The target is a DUF4440 domain-containing protein from Thermoactinomycetaceae.

Target sequence: MNEVFAYWYNTADLQKLLSLYEETAIHVTKEGETTVGLENIKKDLQLLLGLNGHMTSVNLSTVINGNIALLQAKFVLRDRSKENILVQGITSEVLRRQPDGSWKYMIDRPFSQIV

Starting binder sequence: SKLSPKEEKKLIRKAKKDLRKILKKVEKEEKKAEKTGDELEEAEALQDLFAAVMKIPNGEQLMLQHMGGNDFEGFKKALEEFLKVLEEKEKALN

Here is the predicted structure of the unmutated complex.
Amino acid sequence: MNEVFAYWYNTADLQKLLSLYEETAIHVTKEGETTVGLENIKKDLQLLLGLNGHMTSVNLSTVINGNIALLQAKFVLRDRSKENILVQGITSEVLRRQPDGSWKYMIDRPFSQIV
Amino acid sequence: SKLSPKEEKKLIRKAKKDLRKILKKVEKEEKKAEKTGDELEEAEALQDLFAAVMKIPNGEQLMLQHMGGNDFEGFKKALEEFLKVLEEKEKALN
């Protein structure tokens, strides 16, 4: 799943990135604030795309219970030379299986807080 | 669209051939990553292999349905399942 996100990020395809989210998806900001819905997610994705970087994503953990999954991944966004890290984090994401068998983000927390 | 069964079989055979090539590359990159141990190079290699699958017809949908592949072994299993699905579709066109 996060590999698909990185692919569409690297081609700068905002509509494909948005298609990975449920309409009512919850996004948790770096500051810990929750936002709801695709309009708020679109704003955050536009800012991320504006960094004009190259993203890699490696899943660290996947736990599936029926139609719900908990996913953790490490993402790294580098500049176009790949020499400098612009943004990185460990995600915690809840996904829901759709009727067609695909998975979509239901809750997206790109910057997991260690407590 | 309006593909004949013969045309559909040809597309499936092409996709299977491309998947088998990608699967071989996965195995080569897995062995390379074991020797180097470089996490960044491993992540880039997985991403390049994943991008190749995205270019195969229905590759994106398969990847959106796949939740087990977070390393070379998981990705390899996903591609093997995709090959099985294509083999079944080809057989159903007989």
């Amino acid at each position: 799943m996060n590999e698909v996100f990185a692919y569409w990020y690297n081609t700068a395809d905002l509509q494909k990135l948005l298609s990975l989210y449920e309409e009512t998806a919850i996004h948790v900001t770096k500051e810990g604030e929750t936002t709801v819905g695709l309009e708020n997610i679109k704003k955050d994705l536009q800012l991320l795309l504006g960094l004009n970087g190259h993203m890699t994503s490696v899943n660290l953990s996947t736990v599936i219970n029926g139609n719900i999954a908990l996913l953790q991944a490490k993402f790294v966004l580098r500049d176009r030379s790949k020499e400098n890290i612009l943004v990185q984090g460990i995600t915690s994401e809840v996904l829901r299986r759709q009727p067609d068998g695909s998975w979509k983000y239901m809750i997206d927390r790109p910057f997991s807080q260690i407590v | 669209s309006k593909l004949s069964p013969k045309e559909e079989k040809k597309l499936i055979r092409k996709a299977k051939k491309d998947l088998r090539k990608i699967l071989k590359k996965v195995e080569k990159e897995e062995k390379k990553a074991e020797k180097t141990g470089d996490e960044l190079e491993e992540a880039e290699a997985l991403q390049d292999l994943f991008a190749a699958v995205m270019k195969i017809p229905n590759g994106e949908q398969l990847m959106l349905q796949h939740m087990g592949g977070n390393d070379f072994e998981g990705f390899k299993k996903a591609l093997e399942e995709f090959l099985k699905v294509l083999e079944e579709k080809e057989k159903a066109l007989n």

All structures here were computed, so every effect on binding is a prediction rather than a measurement.

## Design 1: positions 50 and 67

With F50V in helix 2 and M67P in the loop after helix 3, the binder was predicted to outperform the starting design. F50 had covered target E3, V4 and Y7; valine reached only E3. M67 had lain against target T62, I64, L95 and W103. Proline kept I64 and W103, added A69 and made a backbone hydrogen bond with target M1. Its ring may have steadied the loop, though neither swap was tested alone. Both were carried forward into the running best.

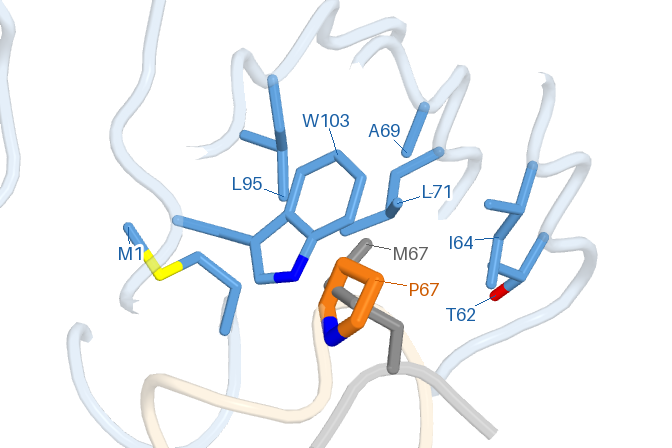
M67P among target M1, I64, A69 and W103, with the old side chain gray, the new one orange and target residues blue. Throughout, dashed lines are the polar contacts of just the one model drawn; the text follows the consensus of the predictions, so the two can differ.

## Design 2: positions 39 and 60

After E39M in helix 2 and E60D in helix 3, the predicted affinity was lower. E39 had only grazed target K74, and methionine found no lasting partner. The shorter D60 kept the salt bridge to target K16 and still touched W8, but lost the hydrogen bond to it. Either change could have been responsible, and both were dropped.

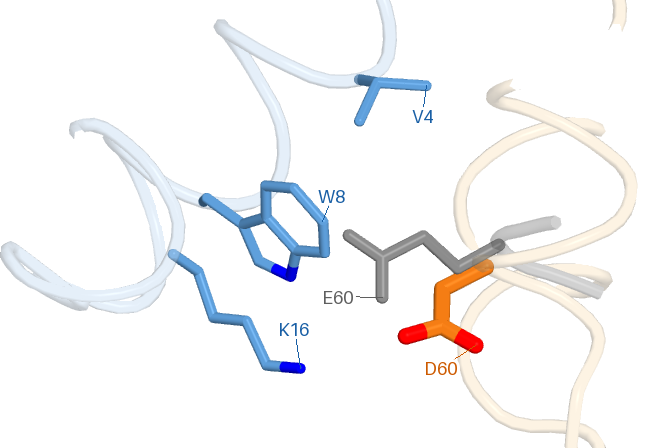
E60D beside target V4, W8 and K16.

## Design 3: position 64

Scoring L64S in helix 3 suggested essentially unchanged binding. Serine gave up leucine's contacts with target M1 and V4 but retained the backbone hydrogen bond with target W103, which needs no particular side chain. Leucine's bulk seemed dispensable in this setting, but the swap was not kept.

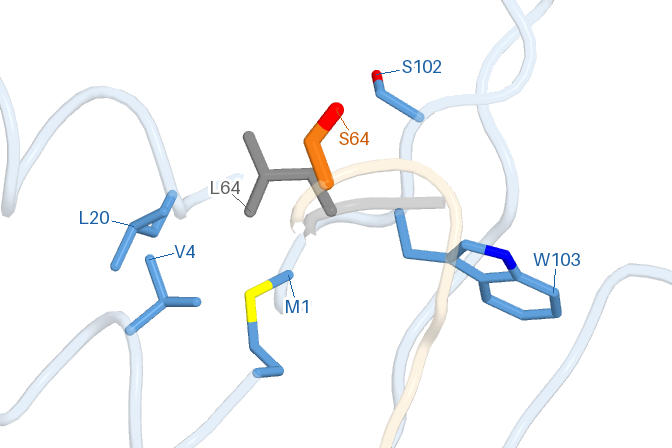
L64S near target M1, V4 and W103.

## Design 4: positions 60 and 70

The computed verdict on E60D in helix 3 with N70T in the following loop was that binding held steady. D60 now only brushed target W8 and K16. T70 kept asparagine's contacts with target E3 and N59 but lost V58 and the hydrogen bond to the S57 backbone. The running best stood. That E60D was tolerated here hinted that E39M had been the costlier swap in design 2.

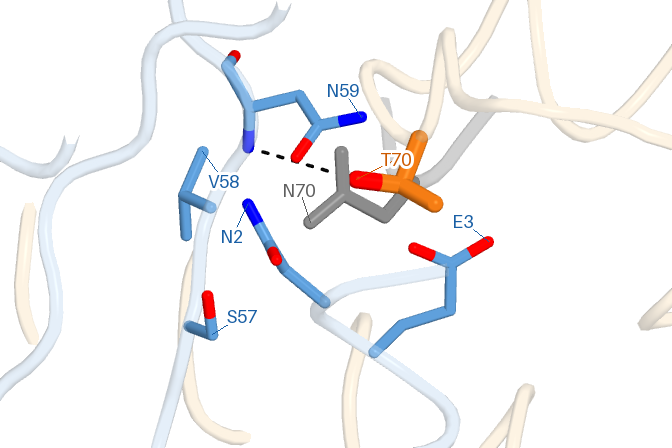
N70T near target E3, S57, V58 and N59.

## Design 5: positions 40 and 70

For L40E in helix 2 with N70D in the loop, the model indicated about the same binding. E40 added a salt bridge to target R78, which leucine had simply rested against. D70 lost asparagine's hydrogen bonds to the target backbone at S57 and N59 and brought a negative charge close to target E3. A gain and a loss may have cancelled; neither swap was kept.

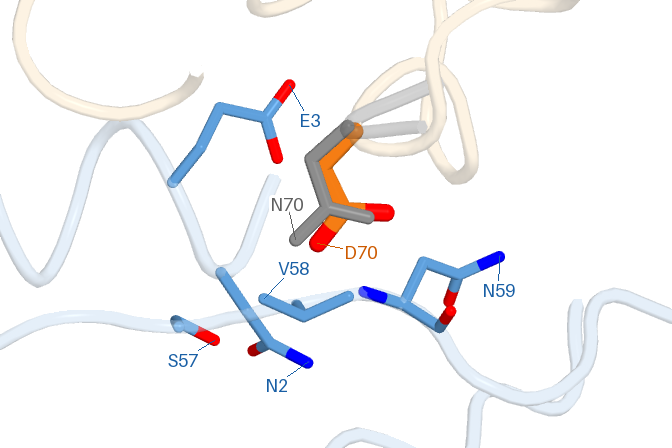
N70D near target E3, S57 and N59.

## Design 6: position 62

Carrying L62A in helix 3, the binder was predicted to outperform the running best. Neither leucine nor alanine made steady contact with the target. Elsewhere, binder Q65 regained contact with target G101, while binder N70 reached target N2 and gained a hydrogen bond to S57. The smaller side chain perhaps let the helix and loop settle differently. L62A was carried forward.

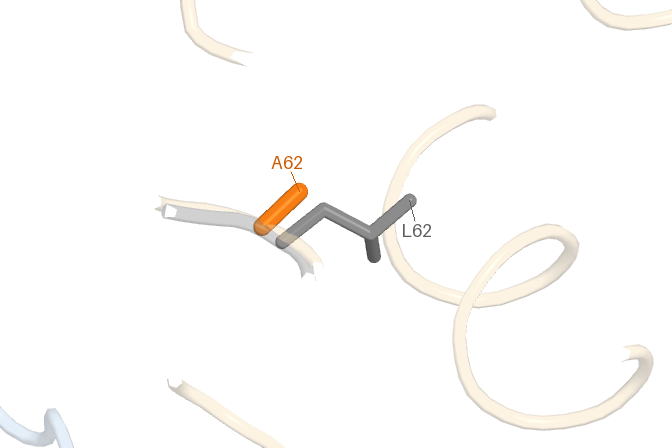
L62A, with no target residue close enough to be drawn.

## Design 7: positions 60 and 71

After E60F in helix 3 and D71L in the loop, the predicted affinity was far lower. E60 had hydrogen-bonded to target W8 and paired with K16, while D71 had hydrogen-bonded to target N59. Hydrophobic side chains can supply none of these bonds, a plausible cause, but the binder could not be placed reliably enough to read new contacts. Both swaps were discarded.

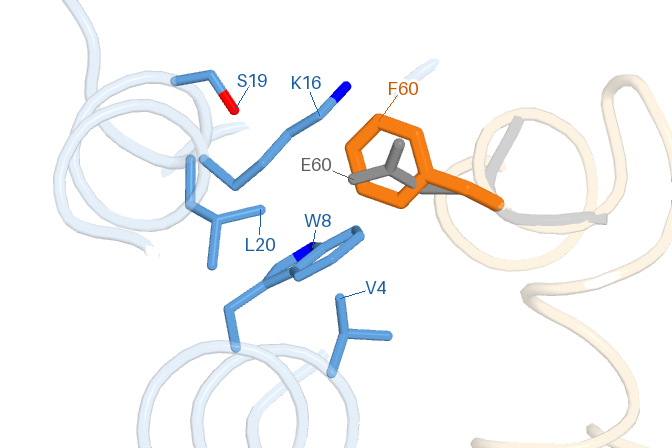
E60F with target V4, W8, K16 and L20.

## Design 8: positions 64 and 71

Scoring L64S in helix 3 with D71L in the loop suggested poorer binding. S64 lost leucine's contacts with target M1, V4 and L20. L71 touched target V58 and bonded to N59 backbone to backbone, but had no polar side chain to offer. Since L64S alone had been neutral in an earlier background, suspicion fell mainly on D71L. Neither was kept.

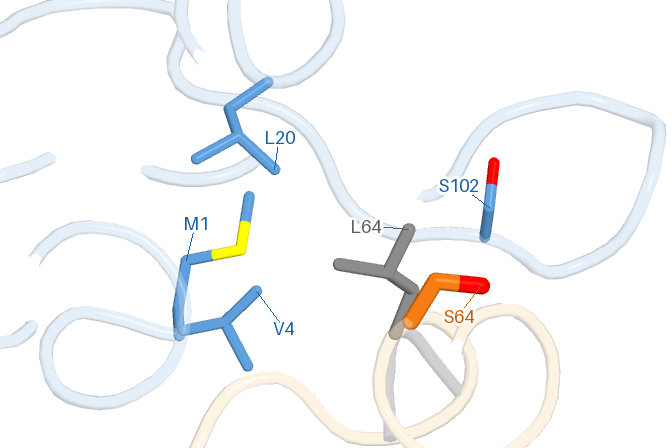
L64S near target M1, V4 and L20.

## Design 9: positions 43 and 60

The computed verdict on A43P in helix 2 with E60T in helix 3 was greatly worsened binding. No trustworthy arrangement of the complex emerged. A43 had sat against target T56, and a proline within a helix tends to kink it. Threonine is short and uncharged, so it could not reproduce E60's salt bridge to target K16. Either might explain the result, and both were dropped.

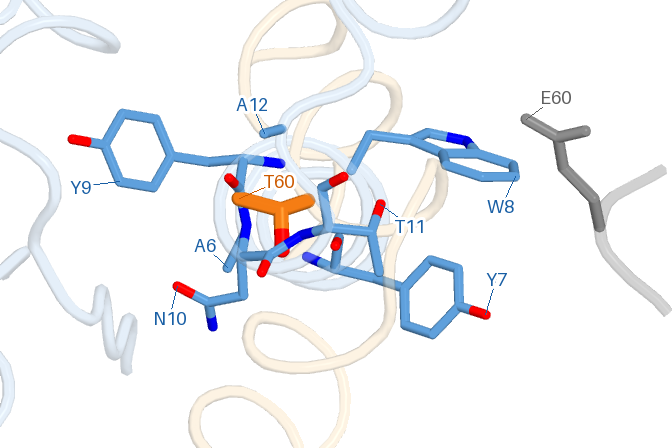
E60T, with the variant laid onto the earlier design's pose, near target Y7, W8 and Y9.

## Design 10: positions 64 and 71

For L64K in helix 3 with D71N in the loop, the model indicated improved binding. K64 lost target L20 but still lay against M1 and V4, as lysine's long hydrocarbon stem allows, and kept the backbone bond with W103. N71 hydrogen-bonded to the backbone of target N59. Farther away, binder Q47 gained hydrogen bonds to target H54 and the M55 backbone. The credit could not be divided, and both swaps joined the running best.

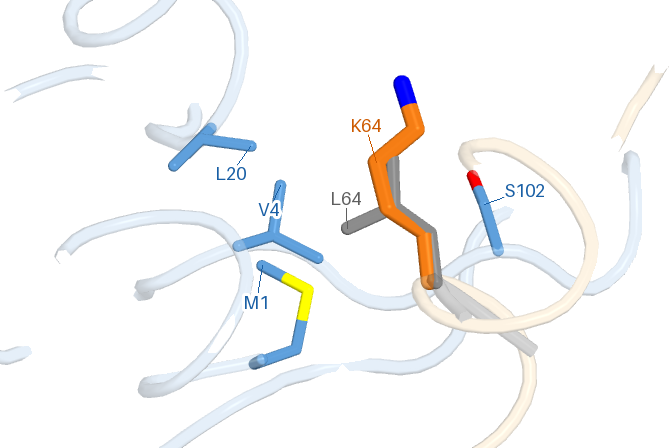
L64K near target M1, V4 and L20.

## Design 11: positions 61 and 67

With Q61K in helix 3 and P67E in the loop, the binder was predicted to fall far short of the running best. Q61 had only skimmed target D100 and S102, and lysine made no steady contact. E67 stayed against target I64 and W103 but lost A69 and the backbone bond with M1. A charge on this hydrophobic patch was the likelier liability. Neither swap was kept.

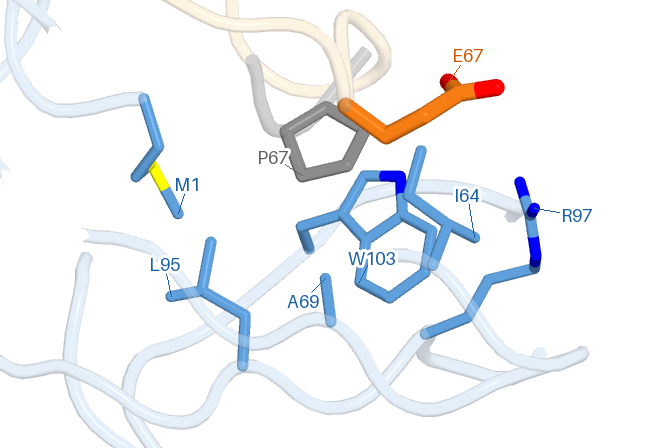
P67E among target M1, I64, A69 and W103.

## Design 12: position 64

After K64A in helix 3, the predicted affinity was lower. Alanine retained the backbone bond with target W103 but could not reach M1 or V4. Binder Q47 also left target H54 and M55 for E3, A6 and Y7, and binder E60 lost its hydrogen bond to target W8. Because serine had replaced leucine harmlessly in design 3, the cost of a small side chain here apparently depended on the surrounding design. K64 stayed.

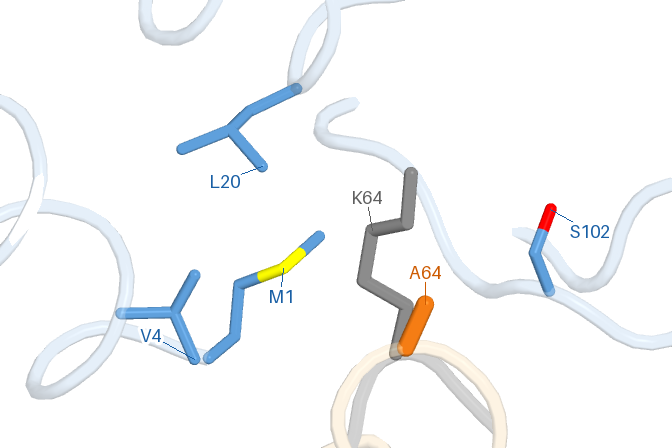
K64A near target M1, V4 and L20.

## Design 13: positions 51 and 64

Scoring A51H in helix 2 with K64Y in helix 3 suggested poorer binding. H51 hydrogen-bonded to target Y7, which alanine had scarcely reached. Y64 kept lysine's contacts and added target L20 and a hydrogen bond to W8. Yet binder Q47 again lost target H54 and M55, so the bulkier rings may have bought local contacts at the expense of the overall fit. Both were dropped.

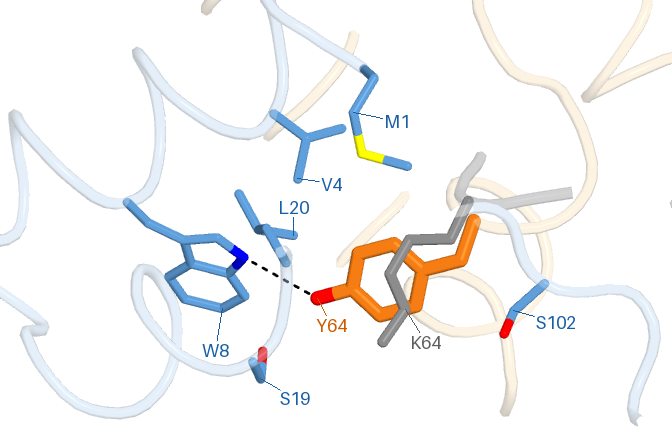
K64Y near target M1, V4, W8 and L20.

## Design 14: position 50

The computed verdict on V50K in helix 2 was sharply worsened binding. Valine by now touched both target E3 and Y7; lysine kept only E3, forming no salt bridge with it. Along the same helix, binder E39, L40 and A43 lost target K74, R78 and T56, respectively. A long, charged side chain probably suited this spot poorly and shifted the helix. V50 was retained.

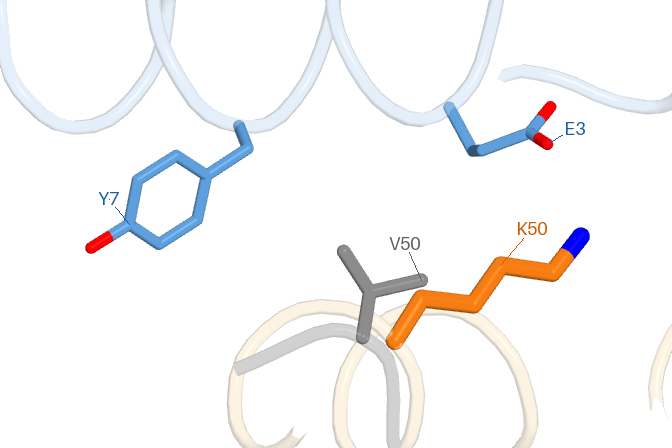
V50K beside target E3 and Y7.

## Design 15: position 47

For Q47M in helix 2, the model indicated impaired binding. Methionine kept target T56 and added A6 and Y7, but could not replace glutamine's hydrogen bonds to target H54 and the M55 backbone. The two side chains are similar in length, so the polar amide was probably what mattered. Q47 stayed.

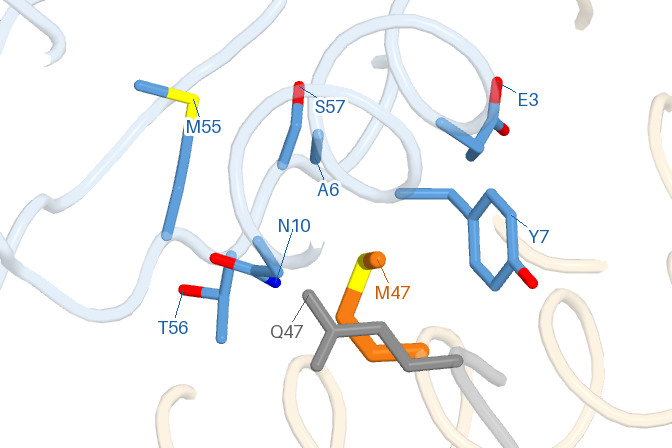
Q47M among target A6, Y7, M55 and T56.

## Design 16: positions 61 and 67

Carrying Q61V in helix 3 and P67V in the loop, the binder was predicted to underperform the running best by a wide margin. V61 had no steady partner. V67 kept the backbone bond with target M1 and contacts with A69 and W103, exchanging I64 for T62 and L71. Binder Q47 lost target H54, M55 and T56. Hydrophobic contact and the M1 bond were apparently not enough, perhaps because valine lacks proline's rigidity. Neither swap was kept.

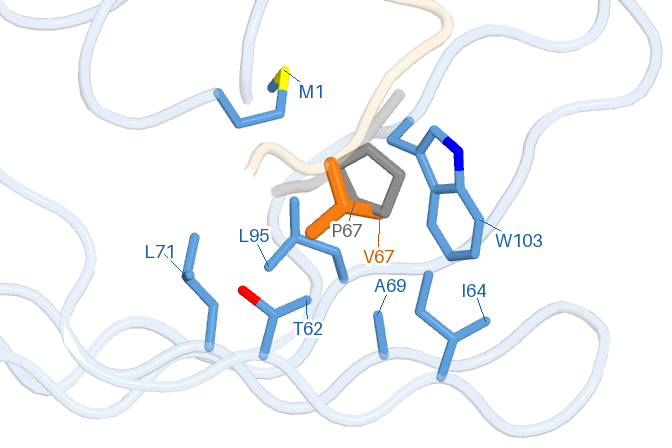
P67V among target M1, T62, A69, L71 and W103.

## Design 17: positions 63 and 67

After M63V in helix 3 and P67I in the loop, the predicted affinity was far lower. V63 touched target V4 as methionine had. I67 added target T62 and L95 to proline's hydrophobic contacts but lost the backbone bond with M1, and binder E44 lost its salt bridge to target K82. This again fitted a role for proline in shaping the loop, although valine's weaker helix preference could have contributed. Both were discarded.

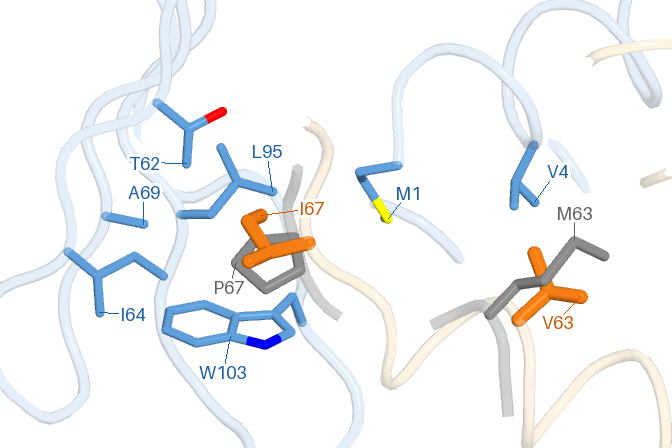
P67I and M63V with target M1, V4, I64, A69 and W103.

## Design 18: position 54

Scoring M54F in helix 2 suggested poorer binding. Phenylalanine kept methionine's contacts with target Y7 and W8 and added V4, while binder M63 moved from target V4 to E3. The contacts did not clearly explain the loss, though a rigid ring may have fitted less easily than a flexible chain. M54 stayed.

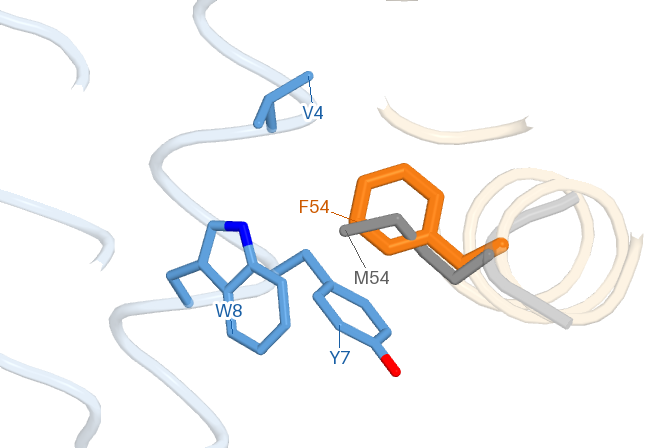
M54F beside target V4, Y7 and W8.

## Design 19: position 39

The computed verdict on E39K in helix 2 was much worsened binding. In the running best, E39 formed a salt bridge with target K74. Lysine made no steady contact and was probably repelled by that like charge. Binder Q47 also lost its bonds to target H54 and M55, and binder V50 left target Y7. The swap was dropped.

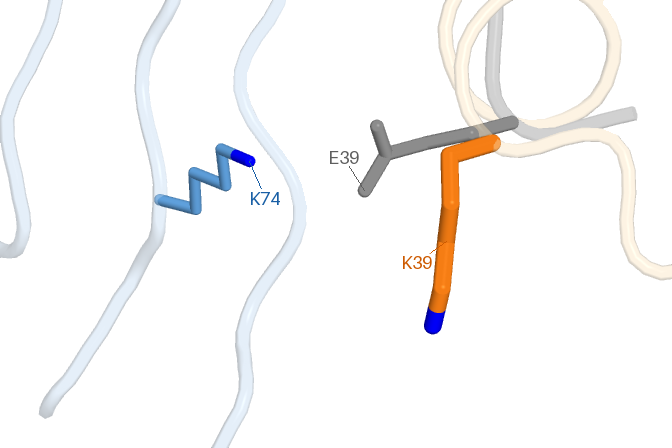
E39K near target K74.

## What the target wants from a binder

The best overall was design 10, which carried F50V, L62A, L64K, M67P and D71N. It was predicted to bind far better than the starting design, with a confidently modelled interface.

Final binder sequence: SKLSPKEEKKLIRKAKKDLRKILKKVEKEEKKAEKTGDELEEAEALQDLVAAVMKIPNGEQAMKQHPGGNNFEGFKKALEEFLKVLEEKEKALN

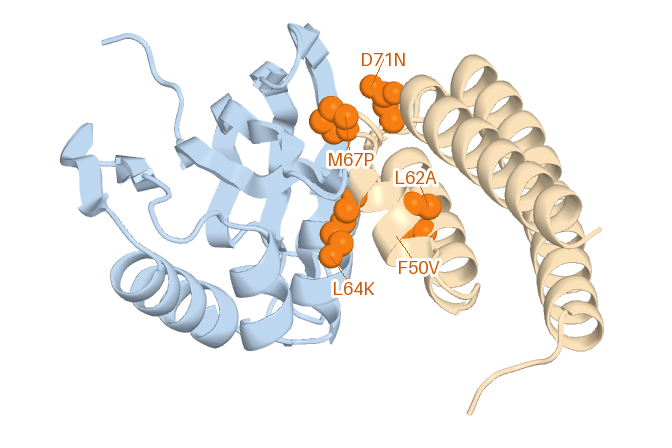
The whole final complex, with the target pale blue, the binder pale orange and side chains that differ from the start as orange spheres.

Along binder helix 2, the predictions favor an acid at 39 facing target K74 and a glutamine at 47 bonding to target H54 and M55. They favor a compact hydrophobic residue at 50 and a flexible one at 54, against target Y7 and its neighbors. Binder E44 paired with target K82, though it was never varied.

In helix 3, they favor an acid at 60 near target W8 and K16, alanine at the non-contacting position 62, and a long, slender side chain at 64 across target M1 and V4. In the loop, they favor proline at 67 against target I64, A69 and W103, and a polar residue such as asparagine at 71 beside target N59; position 70 was more forgiving. The preferences at 60, 67 and 71 rest on paired swaps and are less certain.

The predictions argue against lysine at 39 or 50, replacing the amide at 47 with a hydrophobic group, and adding aromatic bulk merely to touch more of the target. Several designs gained local contacts and still had weaker predicted binding.